A tryptophan sits on a strand of this minor tail protein from an unclassified Caudoviricetes virus, in a site of hydrophobic strand residues bordered by more polar loops. The binder is a two-helix miniprotein of 64 residues. Structures and outcomes alike are computed rather than measured, with each edit's effect inferred from a predicted complex.

Target: MAALTTKVLSDDGSAPTLAAANATDTAQVGNGLNTFLVYRNTGSAGSATATITPPGKTSYGVNLPPKTITVPTSGEAWVPLRREYADETGRASITHAGAGLGDLKVAVVRVG

Starting binder: SSPAERYRRMKNARRRFLRRLEERMREFEEREERGEDLRELEEEFMEEMPKEAKEIWDLYAEAS

Computed backbone of the complex, before any changes:
């Protein structure tokens, strides 16, 4: 498990870098509008998945549905981090799986 | 392209993103004050804005 560091796309920022995804990572959600998970799967072993499990419930009192993203080989995905994903410390919890996990790279990117 | 031109393009793309973010935050606030459901607006925003964020990222990557 690792706490992913937010890379800010600012006027003064350098190019963000991707890091190897762990089986479980966390990411700061921020305001829920301008922060994104960025994935690349650079290997050929197979697809990888990312699943975000929100801690709360819907307005109907039901557990919030998990958000699952599949990143195929040679694929890329941008996943917005929503306020509903944040726990009491402001962080989302993400689990990673699949044959491509060993080749999955991730970054947390904020615009602003 | 030149470093200066790339920097300008990156700044313009980032400024465009932030302007649209501000507009959507204002619209969220207005609908919330009227007691309206925000789901449709949120879904539209979440589909659109990752594409714009990727555009900014790509300009950074070209710079590197």

Each round edits the binder and compares it with the reference, the best design so far.

Round 1 combines Y7→F, R14→Y and K54→E. Y7 grazes target D11 and D12. R14, also on helix 1, hydrogen-bonds to the target's L9 backbone and pairs with its D11, while K54 on helix 2 pairs with target E76. The edits appear in the model to impair binding. No reliable arrangement emerges, perhaps because both salt bridges are forfeited.

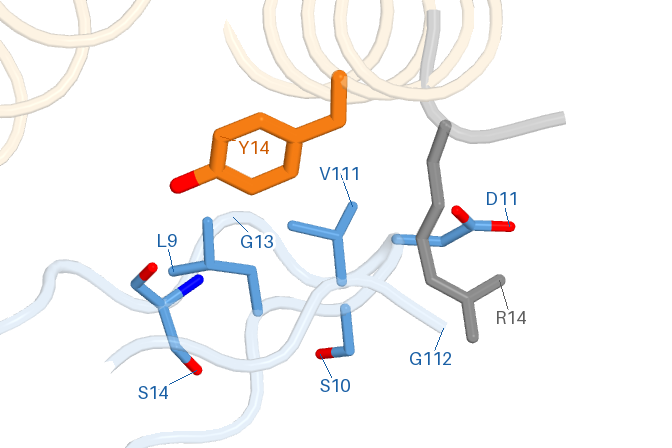
R14→Y near target L9, S10 and D11, with the old side chain gray, the new one orange and target residues blue. Throughout, dashed lines are the polar contacts of just the one model drawn; the text goes by what most predictions agree on, which may be fewer bonds.

Round 2 makes A53→F on helix 2, where alanine rests against target F36 and W78. The change greatly helps predicted binding and becomes the reference. The ring keeps both aromatic partners and reaches target V38, V109 and V111, probably filling hydrophobic space that a methyl group leaves empty.

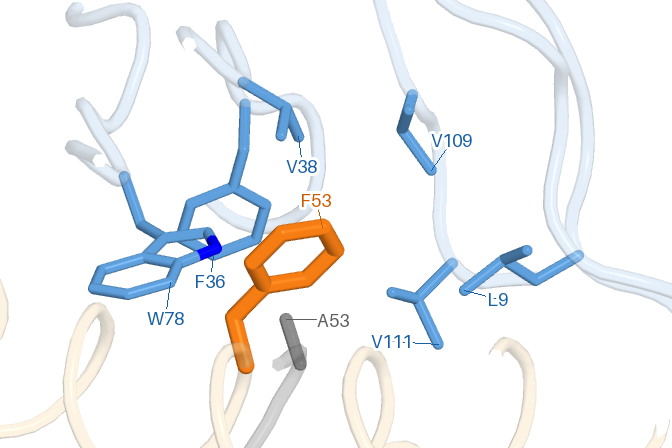
A53→F among target F36, V38, W78, V109 and V111.

Round 3 tries F53→V, replacing the ring that spans those strand residues. Predicted binding is far worse than that of the reference. Valine touches target F36, W78 and V111 but misses V38 and V109, suggesting that reach matters as well as hydrophobicity.

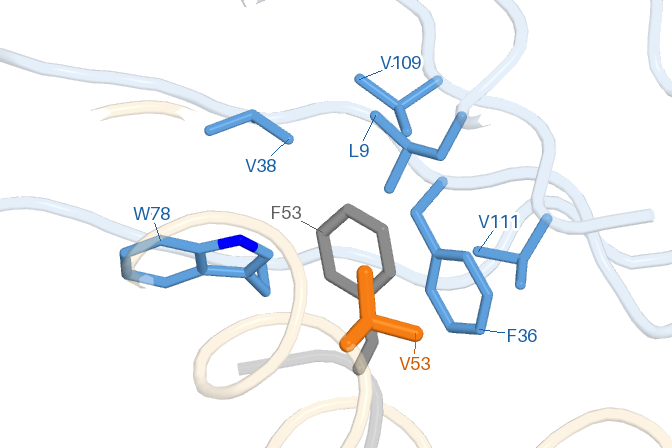
F53→V among target F36, V38, W78, V109 and V111.

Round 4 brings L18→N, P50→A and W57→L. Binder L18 lies against target V111 and G112, P50 against target P80, and W57 across target A15, P16, L18, V38, W78 and V109. The modeled trio appears to impair binding severely. N18 hydrogen-bonds to the target's G112 backbone but leaves V111, A50 adds target F36 and W78, and L57 retains just P16 and V38. This round cannot apportion the loss.

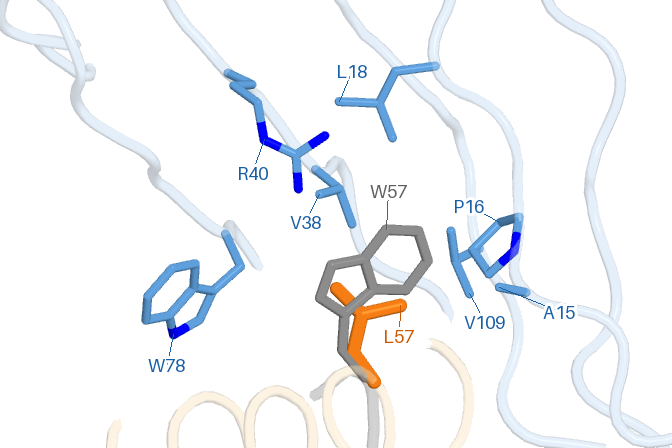
W57→L near target P16, V38, W78 and V109.

Round 5 joins M46→A, W57→L and D58→P on helix 2. M46 meets target P80 and R82, W57 covers its broad patch, and D58 has no lasting partner. The changes hurt predicted binding badly, and the complex is uncertain. Proline is a plausible cause, since it removes a backbone hydrogen-bond donor within the helix.

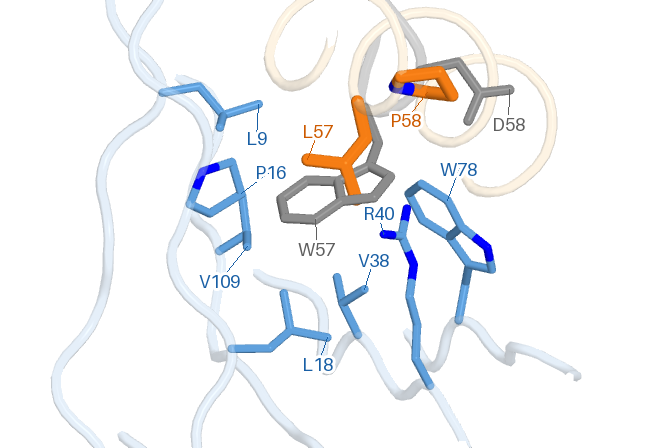
W57→L and D58→P near target P16, V38 and W78.

Round 6 tests P50→A alone, where proline leans on target P80. Computed binding falls far below that of the reference. Alanine still meets P80, so the local contacts do not explain the result. Elsewhere the binder loses its E42 salt bridge to target R82, hinting that proline helps position helix 2.

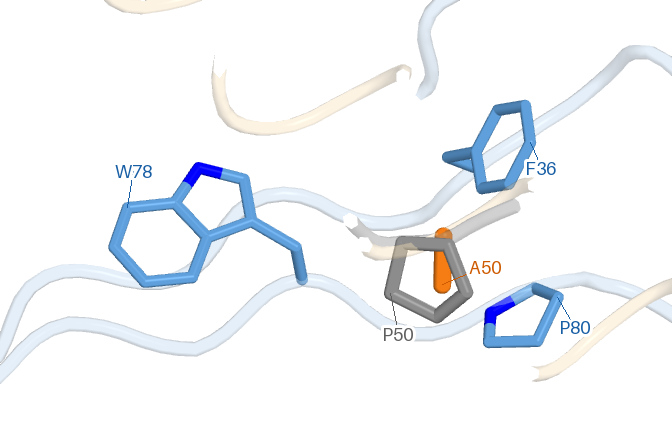
P50→A beside target F36, W78 and P80.

Round 7 makes R14→K, where arginine bonds to the target's L9 backbone and lies along S10. In the model, this appears to weaken binding sharply. Lysine keeps the hydrogen bond and pairs with target D11, but leaves S10. Charge alone seems insufficient, and arginine's flat guanidinium group may fit this loop better.

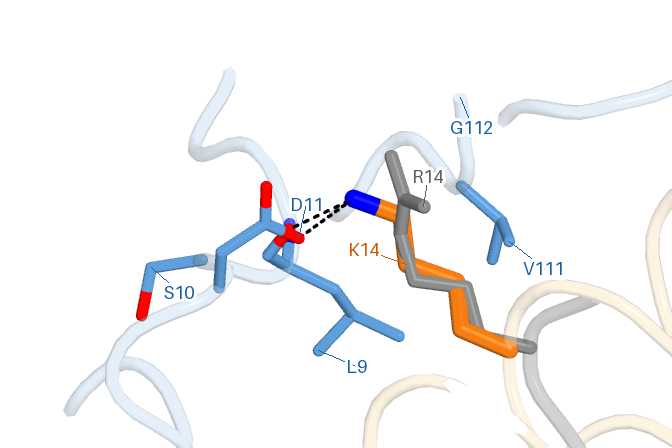
R14→K beside target L9, S10 and D11.

Round 8 introduces L18→F on helix 1, where leucine touches target V111 and G112. The change is very costly to predicted binding. Phenylalanine makes no stable contact, and binder R14 loses its backbone hydrogen bond. The rigid ring probably fits poorly where leucine sits.

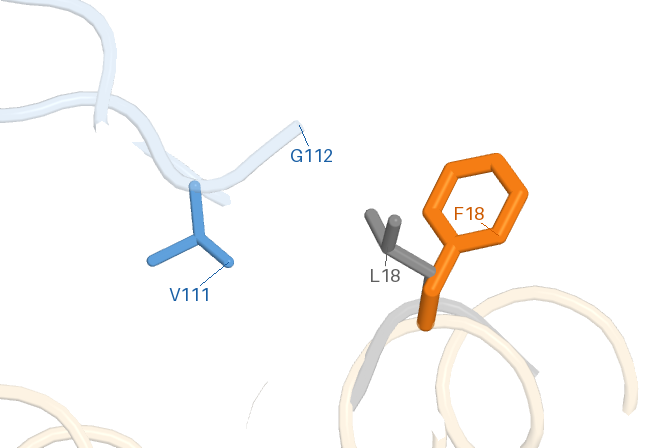
L18→F beside target V111 and G112.

Round 9 combines R14→Q, F17→E and L18→I. R14 holds the target's L9 and S10, F17 covers its N34, F36 and V111, and L18 adjoins its V111 and G112. Expected binding is far poorer than the reference's, with no dependable placement. A carboxylate facing hydrophobic residues is a likely liability, though either companion edit could contribute.

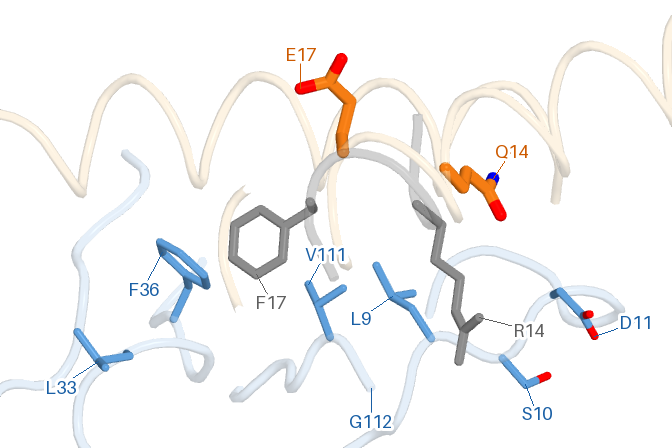
R14→Q and F17→E, laid onto the earlier design's pose, near target L9, D11, F36 and V111.

Round 10 applies F28→L, M46→A and W57→L. F28 on helix 1 contacts target L33 and R83, M46 contacts target P80 and R82, and W57 stretches from the target's P16 loop to its strands. The modeled combination appears to enhance binding and becomes the reference.

L28 keeps target L33, A46 keeps R82, and L57 keeps P16 and V38. Binder F45, M49 and P50 gain contacts with target L33, P80 and W78, respectively, although salt bridges to target R82 disappear. Smaller side chains may let the helices settle differently, but no single edit can take the credit. The result also strengthens the suspicion of D58→P in round 5, which shared the edits at 46 and 57.

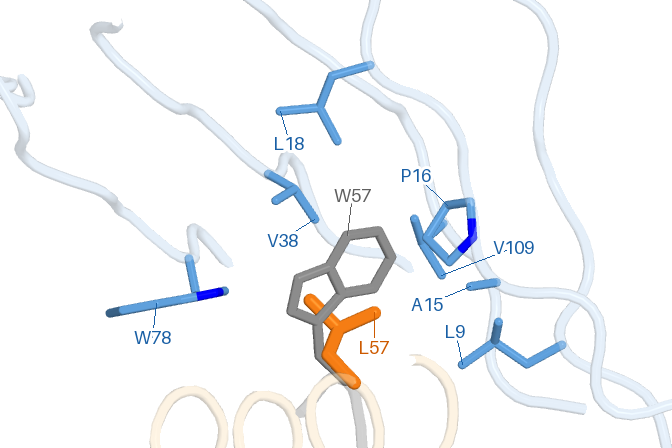
W57→L near target A15, P16, V38 and W78.

Round 11 makes R39→M, I56→M and A61→T on helix 2. The old residues only brush the target: R39 at L64, R82 and E84, I56 at L9 and V111, and A61 at A15. The changes markedly hurt predicted binding. M56 settles against target V111 and the other two stay marginal, while binder M49 loses target L33 and P80. That distant loss may outweigh the local gain.

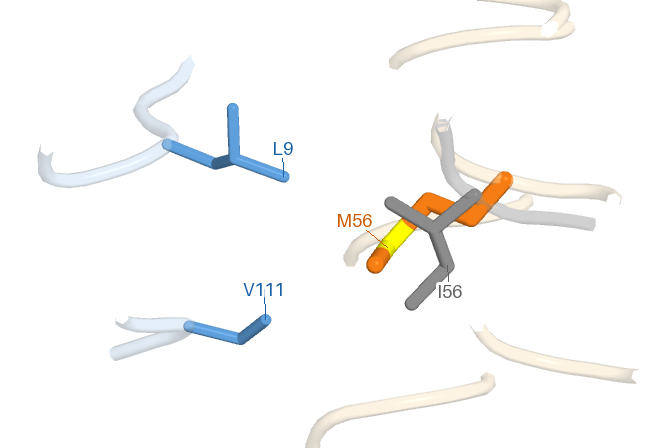
I56→M beside target L9 and V111.

Round 12 tries M10→V, L21→M and D37→R. M10 touches target G13, L21 meets target L33 and N34, and D37, in the binder's connecting loop, has no regular partner. Predicted binding is much weaker than the reference's, and no trustworthy complex forms. Altered packing along helix 1 could be responsible, but the edits are not separated.

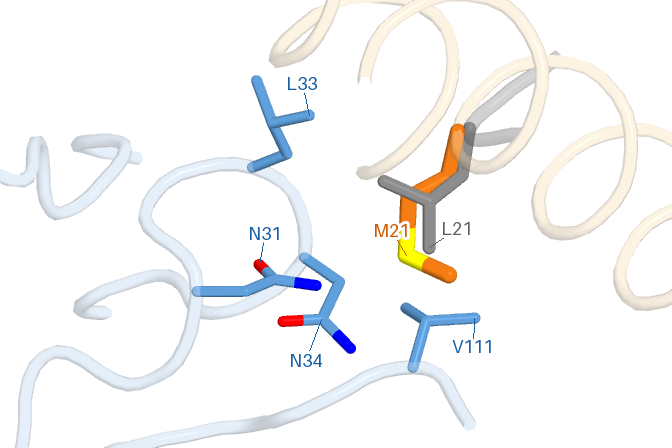
L21→M near target N31, L33, N34 and V111.

Round 13 groups Y7→L, E52→M and F53→A. Y7 now hydrogen-bonds to the target's D11 backbone, E52 has no persistent contact, and F53 fills its hydrophobic patch. The set appears to impair modeled binding greatly. L7 loses the hydrogen bond, M52 finds no partner, and A53 reaches only target F36 and W78. Rounds 2 and 3 point to the missing ring as a likely cause.

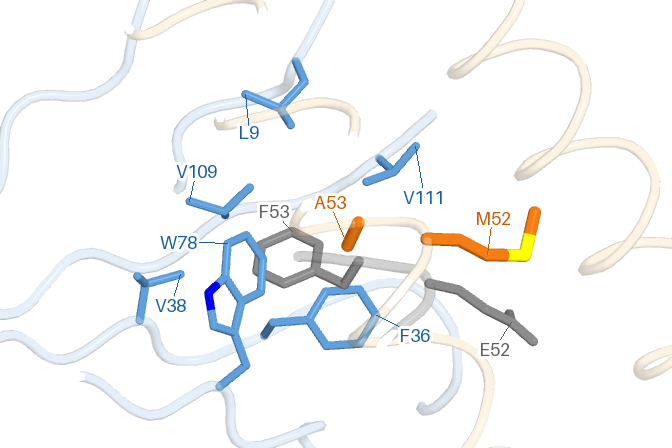
F53→A and E52→M near target F36, V38, W78 and V111.

Round 14 makes L28→P, where leucine rests on target L33. The change does heavy harm to predicted binding, leaving the binder's position unresolved. Proline probably distorts helix 1, which accommodates either leucine or phenylalanine here.

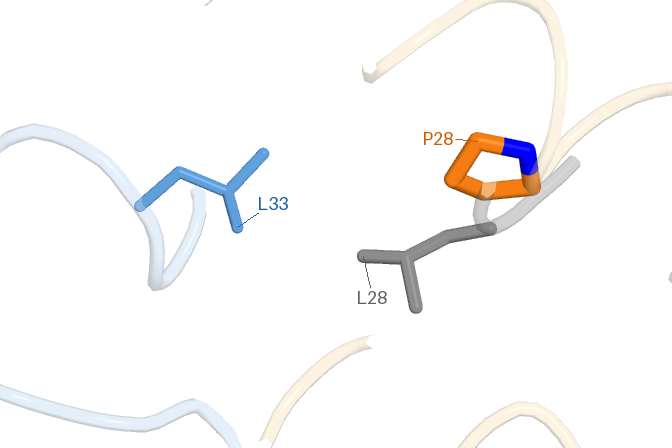
L28→P beside target L33.

Round 15 isolates L18→N, replacing the leucine against target V111 and G112. Computed binding is far worse than that of the reference. Asparagine merely skims both residues, and binder Y7 loses its hydrogen bond. Together with round 8, this suggests a need for both leucine's nonpolar surface and its shape.

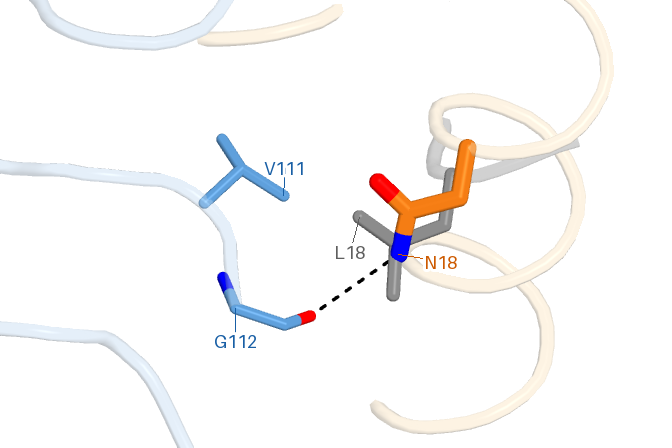
L18→N beside target V111 and G112.

Round 16 combines K11→L, E42→R and E43→R. K11 lightly touches target D11, both glutamates graze target R82, and E42 also nears R83. In the model, binding appears severely impaired, with no credible docking. Each edit removes a complementary charge, and the new arginines may repel the target's own.

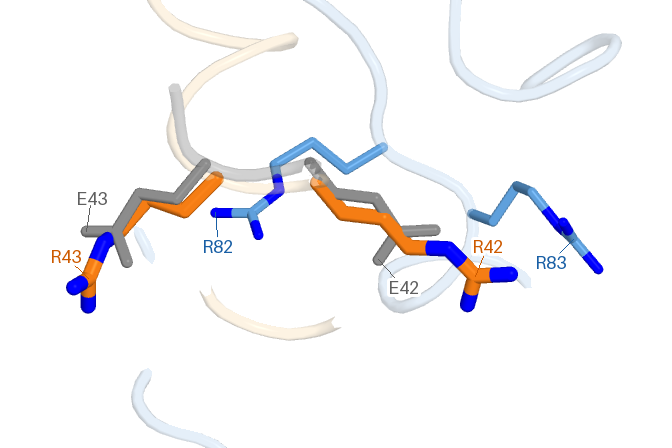
E42→R and E43→R, laid onto the earlier design's pose, near target R82 and R83.

Round 17 brings E42→D, A46→R and S64→N. E42 skirts target R82 and R83, A46 sits against R82, and the terminal S64 brushes target G13 and A15. The changes strongly hurt predicted binding, and the arrangement is uncertain. Arginine at 46 would put like charges together, a plausible but unisolated cause.

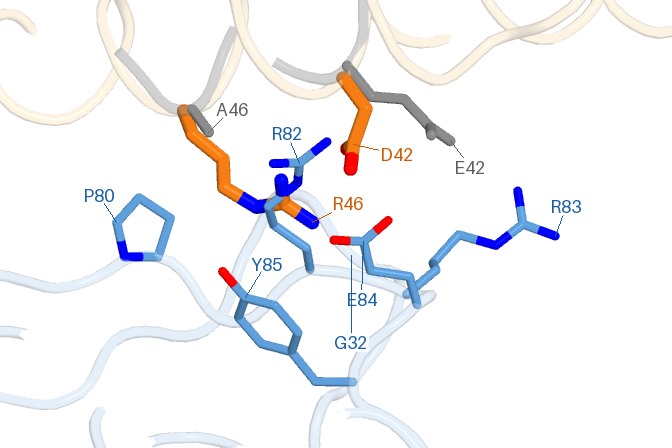
A46→R and E42→D, laid onto the earlier design's pose, near target P80, R82 and R83.

Round 18 joins L21→I, R24→K and A46→K. L21 contacts target L33 and N34, R24 just reaches target L33, and A46 faces target R82. Expected binding falls well short of the reference's, without a settled complex. Another positive charge at 46 fits the repulsion argument, though β-branched isoleucine may also disturb helix 1.

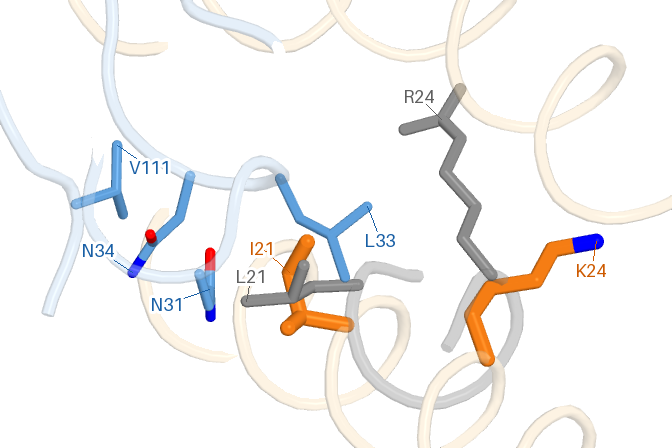
L21→I and R24→K near target N31, L33, N34 and V111.

The best design is that of round 10, carrying F28→L, M46→A, A53→F and W57→L. Its modeled interface is confident, and its predicted binding is far better than at the start.

Final binder: SSPAERYRRMKNARRRFLRRLEERMRELEEREERGEDLRELEEEFAEEMPKEFKEILDLYAEAS

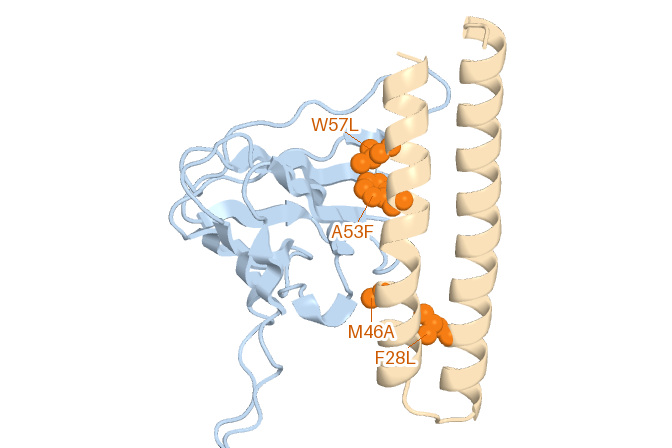
The final complex, with the target pale blue, the binder pale orange and side chains that differ from the start as orange spheres.

The predictions favor a hydrophobic center, with phenylalanine at binder position 53 spanning target F36, V38, W78, V109 and V111. Single edits also support leucine at 18 against target V111, proline at 50 against target P80, and arginine at 14 along the target's L9 to D11 stretch. Less directly tested are binder F17 on target F36 and V111, the nonpolar cluster of binder L21, M25, L28, F45 and M49 around target L33, and binder Y7 and Y60, which hydrogen-bond to the target's loop backbone. Smaller side chains at 28, 46 and 57 are favored as a set.

The predictions disfavor shrinking position 53, placing an aromatic or polar residue at 18, and substituting lysine at 14. They also argue against new prolines within the helices and, on evidence from combined edits, positive charge facing target R82 and R83.